# Side-chain edits in a minibinder against an anti-sigma factor antagonist

Our target is an anti-sigma factor antagonist from Nonomuraea.

Target sequence: MTVLSADVRFDAAHPVVRLSGELDLTSSAVLREAIETALGCRPATVELDAEALTFCDSQGLRALLQVQHCVTNAGAALRLTHVHGTFLRVLELTQLDKAFAVDSATGRGAGDTRARA

Starting binder: GPEIKRLFGESAQLLLAAFQTKDKAEKRRLIRRLAKVLKKLYRVIERDAPGSEDARLAYRILLEMLIGFEAEN

Every structure and every effect on binding here is a computer prediction, with no measurement behind it.

## The binder's helices and the target surface around T94 and L96

We begin with L62R, on the binder's third helix, which is expected to reduce affinity. The leucine rests against target T94. Arginine keeps that contact and adds a hydrogen bond to the T94 backbone, but binder A12 and A58 lose their packing against target Q95 and T94, respectively. The new bond may not repay that disturbance, and the starting sequence remains our working design.

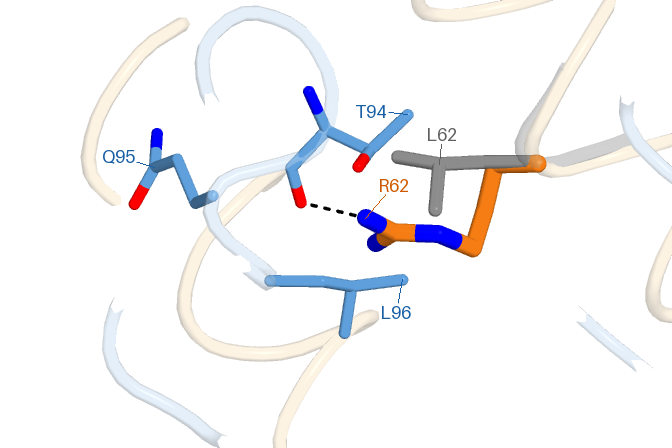
L62R beside target T94, Q95 and L96, with the old side chain in gray, the new one in orange and target residues in blue. In every panel, a dashed line is a polar contact in that particular model; the text goes by what most predictions agree on, which may be fewer bonds.

Next comes L15E/I61S, and the expected reduction in affinity is large. Binder L15, on the first helix, ordinarily touches target L96, while binder I61 lies against target S58, V90 and T94. With both made polar, the binder cannot be placed reliably. Lost hydrophobic packing is a plausible cause, though we cannot divide the blame here.

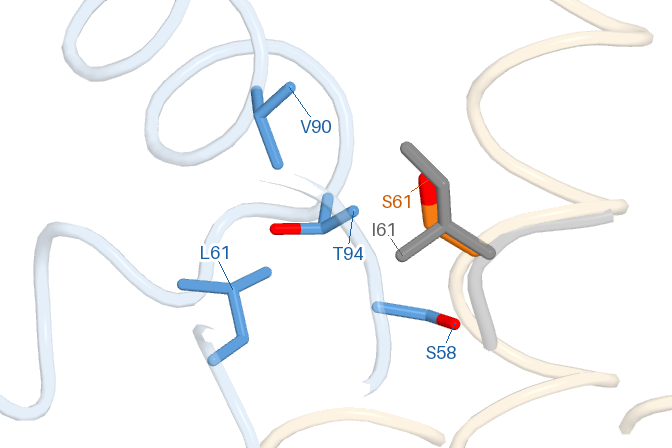
I61S near target S58, L61, V90 and T94, with the variant overlaid on the earlier pose.

D48E, on the second helix, is expected to leave affinity about the same. Neither acid makes a lasting contact with the target, which probably explains the indifference, although binder L57 does pick up target V90. We keep aspartate.

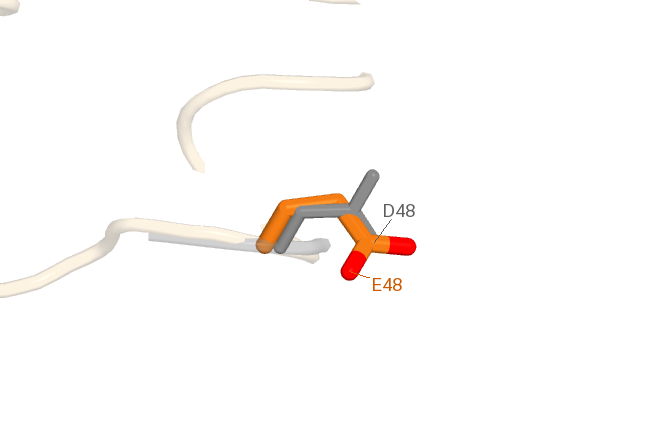
D48E, with the old binder overlaid on the new pose and no target residue near enough to draw.

Now take L16V/A58Q, a pair expected to reduce affinity. On the first helix, L16 reaches target L65, L96 and A99, whereas the shorter valine reaches only A99. On the third, glutamine keeps alanine's contacts with target L93 and T94 and hydrogen-bonds to the L93 backbone. The cost could come from thinner packing at one site, extra bulk at the other, or both.

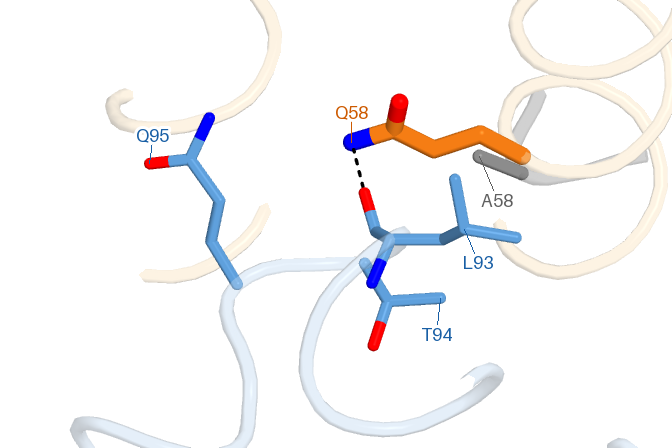
A58Q beside target L93, T94 and Q95.

What about A58L alone? It is expected to reduce affinity sharply. Alanine sits against target L93 and T94, and with leucine no dependable binding arrangement emerges. Since leucine is hydrophobic too, the likelier problem is a lack of room.

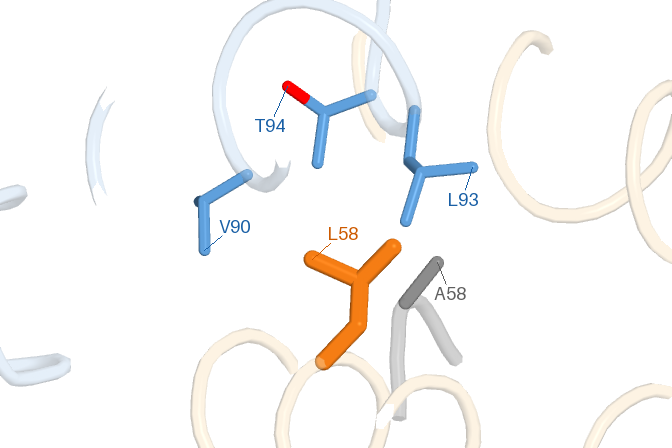
A58L with target V90, L93 and T94.

With L16I, we have an edit expected to enhance affinity. Isoleucine retains target L96 and A99 but gives up L65, so the contacts alone do not explain the gain. It has leucine's size but branches nearer the backbone, a shape that may fit better here. L16I enters the working design.

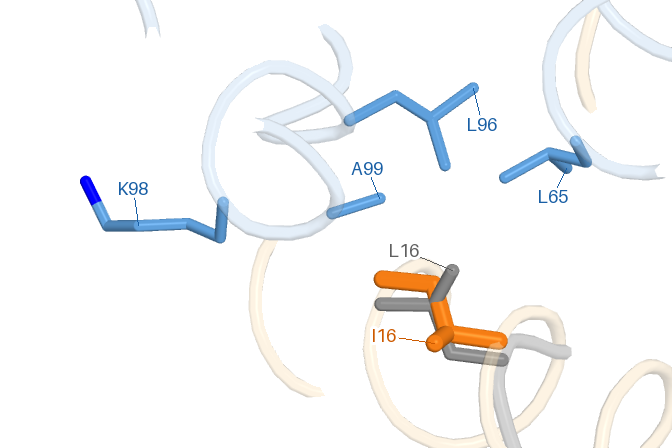
L16I among target L65, L96, K98 and A99.

## Along the binder's third helix

Reversing a charge with E72R is expected to reduce affinity. The glutamate, near the binder's C-terminus, forms a salt bridge with target R62. Arginine still lies against that residue, but now two positive charges sit close together and presumably repel.

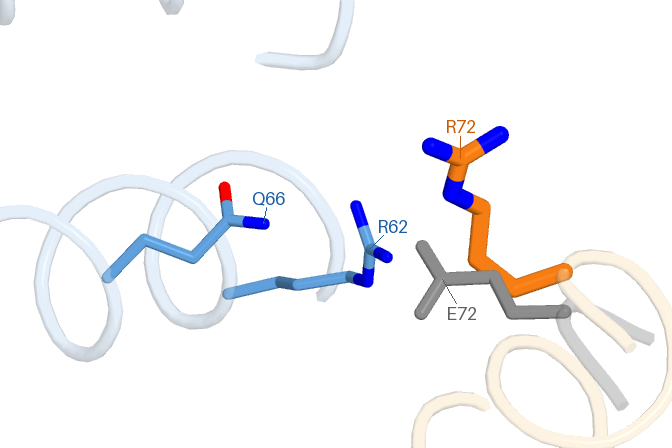
E72R facing target R62 and Q66.

For A58K, we expect a steep reduction in affinity. Alanine touches target L93 in the working design, while the lysine variant has no trustworthy placement. Glutamine, leucine and lysine differ in chemistry, yet all are larger than alanine and all appear in poorer variants. That suggests a tight space.

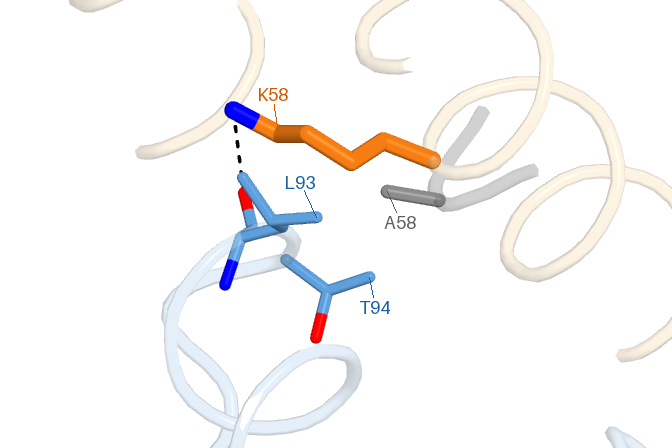
A58K next to target L93 and T94.

I61S, this time by itself, is expected to reduce affinity greatly. Isoleucine fits against target S58 and V90, whereas serine only grazes those residues and target L61. Binder M65 also loses target L96. So this edit is damaging even without L15E, probably because a small polar group cannot replace isoleucine's hydrophobic bulk.

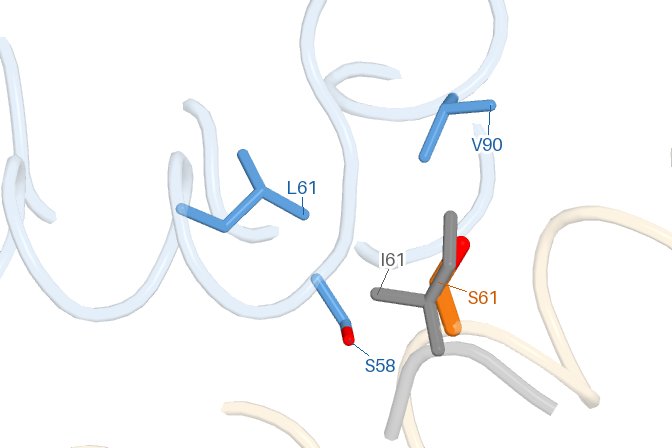
I61S opposite target S58, L61 and V90.

## The first helix beside target Q95

We turn to F8I, which is expected to enhance affinity substantially. In the working design, phenylalanine lies on target L93 and T94; isoleucine lies on T94 and Q95. Farther away, binder L57 gains target L93 and binder E72 hydrogen-bonds to target Q66, while binder L62 loses target L96. These scattered changes suggest that removing the ring lets the helices settle differently. We carry F8I forward with L16I.

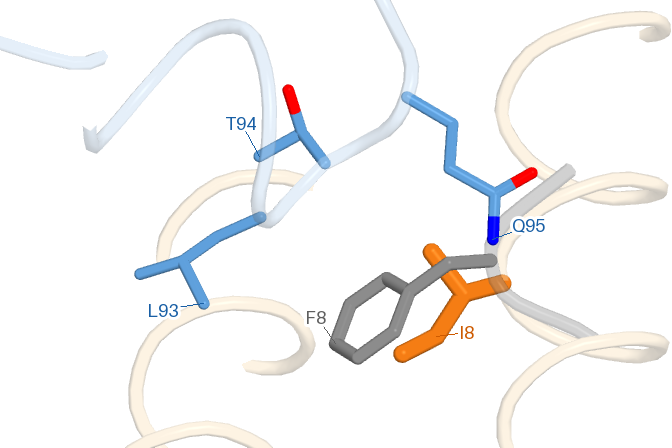
F8I alongside target L93, T94 and Q95.

## The target helix from S58 to N73

Shortening an acid on the third helix, E64D, should leave predicted affinity essentially unchanged. Glutamate hydrogen-bonds to target S58, and aspartate merely brushes S58 and Q59. That bond apparently contributes little, perhaps because water can satisfy the same groups. The edit is not kept.

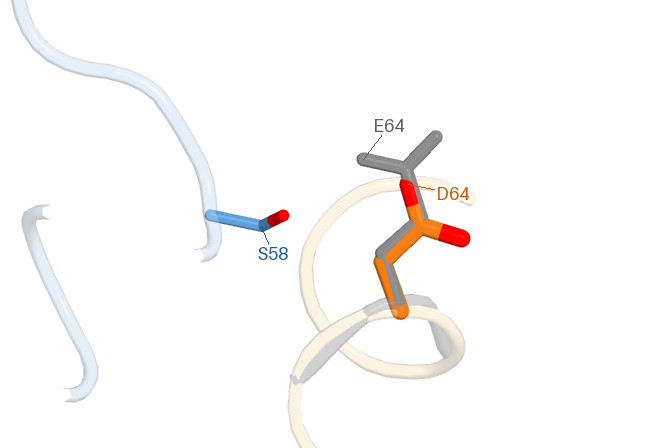
E64D near target S58.

E72Q is expected to make little difference to affinity. Glutamate's salt bridge to target R62 becomes a hydrogen bond, and the hydrogen bond to target Q66 survives. Compare this with E72R: the position seems to accept an acid or a neutral amide, but to disfavor positive charge. We stay with glutamate.

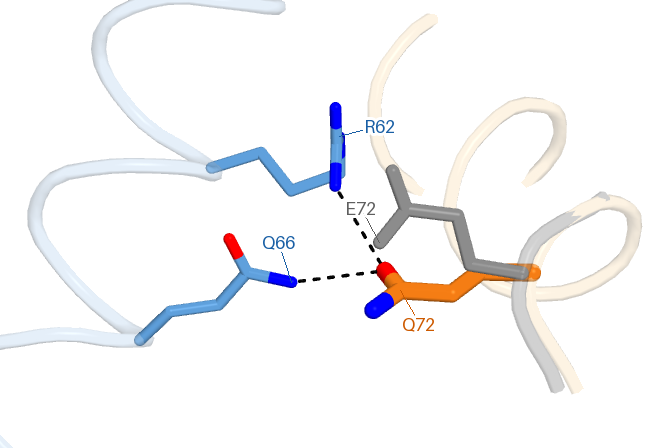
E72Q with target R62 and Q66.

The variant F19Y/K22D alters the first helix and the loop after it, and is expected to enhance affinity. Tyrosine preserves the ring's packing against target R62, L65 and Q66 and adds a hydrogen bond to R62. In the loop, a lysine that scarcely reaches target N73 becomes an aspartate hydrogen-bonded to target H69. Binder G68 also gains a backbone hydrogen bond with target R62. Either edit could be helping, and both join the working design.

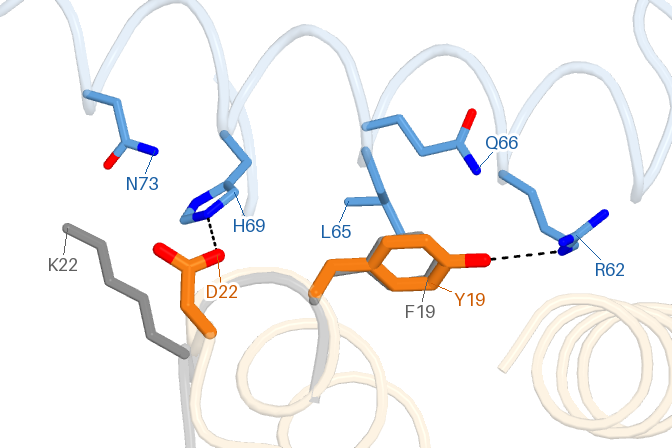
F19Y/K22D along target R62, L65, Q66, H69 and N73.

Back on the third helix, E64D/M65F is expected to reduce affinity severely. Aspartate again gives up the bond to target S58. Binder M65 nestles among target S58, L61, R62 and L96; phenylalanine touches all of these and target L65 besides. Because E64D alone is neutral in an earlier working design, suspicion falls on M65F. A rigid ring may fit poorly where flexible methionine adapts, even while touching more of the target.

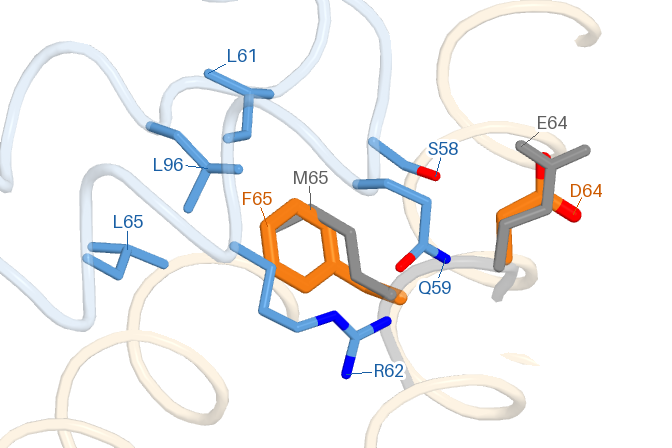
E64D/M65F amid target S58, Q59, L61, R62, L65 and L96.

With E64Q, expected affinity holds about steady. Glutamine loses the hydrogen bond to target S58 and only skims S58, Q59 and R62, another sign that this bond is dispensable. The working design keeps E64.

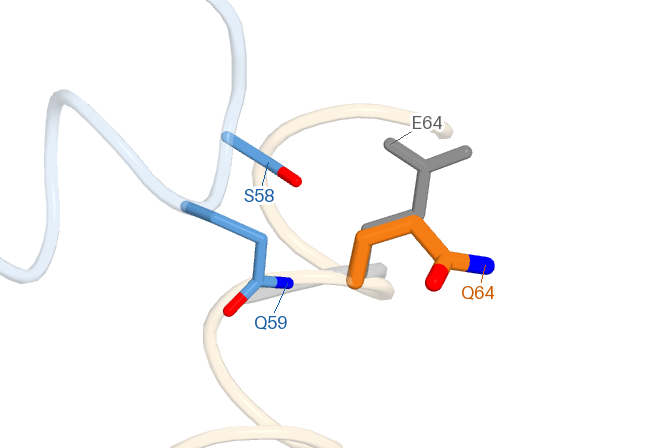
E64Q beside target S58 and Q59.

## The target stretch from R89 to Q95

D54K reverses a charge on the third helix, with no appreciable change in affinity expected. The salt bridge to target R89 disappears, while packing against target L93 remains. Why this reversal is tolerated when E72R is not is unclear from the contacts, though lysine may simply turn its charge away. We retain aspartate.

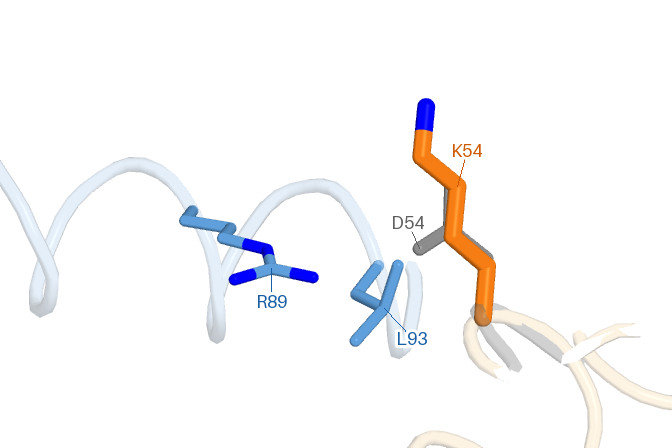
D54K near target R89 and L93.

On the first helix, K5E is expected to leave affinity roughly where it is. Both residues make a backbone hydrogen bond with target Q95, and glutamate adds a further hydrogen bond to it. That addition may only replace a bond to water, and the edit is not carried forward.

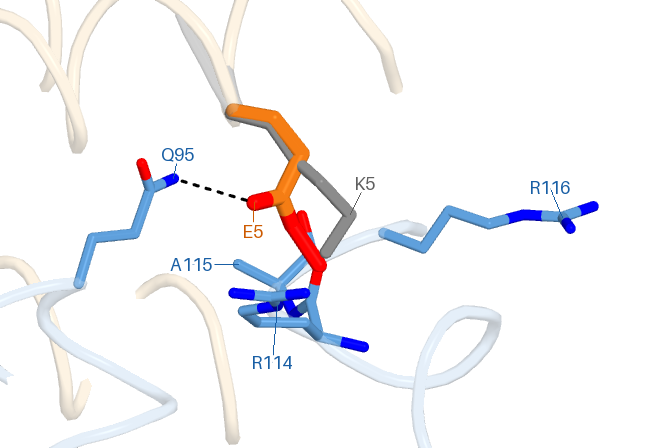
K5E with target Q95, R114, A115 and R116.

## The whole interface

The best design overall carries F8I/L16I/F19Y/K22D, a combination expected to enhance affinity greatly over the start, and its interface is modelled with confidence.

Final binder: GPEIKRLIGESAQLLIAAYQTDDKAEKRRLIRRLAKVLKKLYRVIERDAPGSEDARLAYRILLEMLIGFEAEN

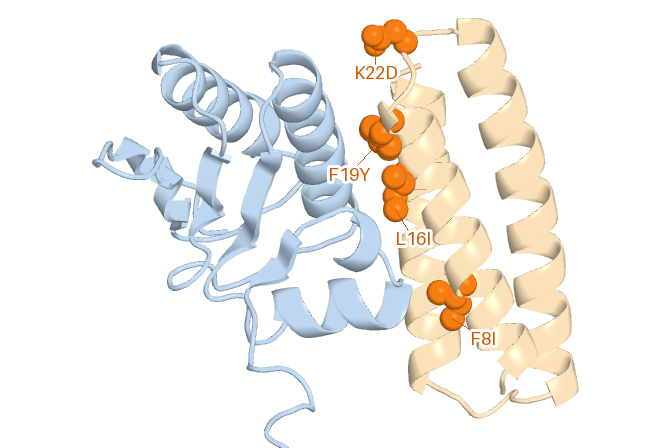
The final complex, with the target in pale blue, the binder in pale orange and side chains that differ from the start as orange spheres.

So what does this target want? The predictions favor a closely fitted hydrophobic face built from the binder's first and third helices. On the first, they favor isoleucine at 8, against target T94 and Q95, and at 16, against target L96 and A99. On the third, they favor a small alanine at 58, a bulky isoleucine at 61, leucine over arginine at 62, and probably flexible methionine at 65.

Around that face, they favor binder Y19 and D22 as a pair, bonding to target R62 and H69, and glutamate or glutamine at 72, facing target R62 and Q66. Binder positions 5, 48, 54 and 64 tolerate the edits we have seen.

The predictions argue against enlarging binder position 58, making 61 small and polar, or putting a positive charge at 72, and probably against a ring at 65. An extra hydrogen bond or a broader contact does not by itself enhance predicted affinity, so ask first whether the side chain fits.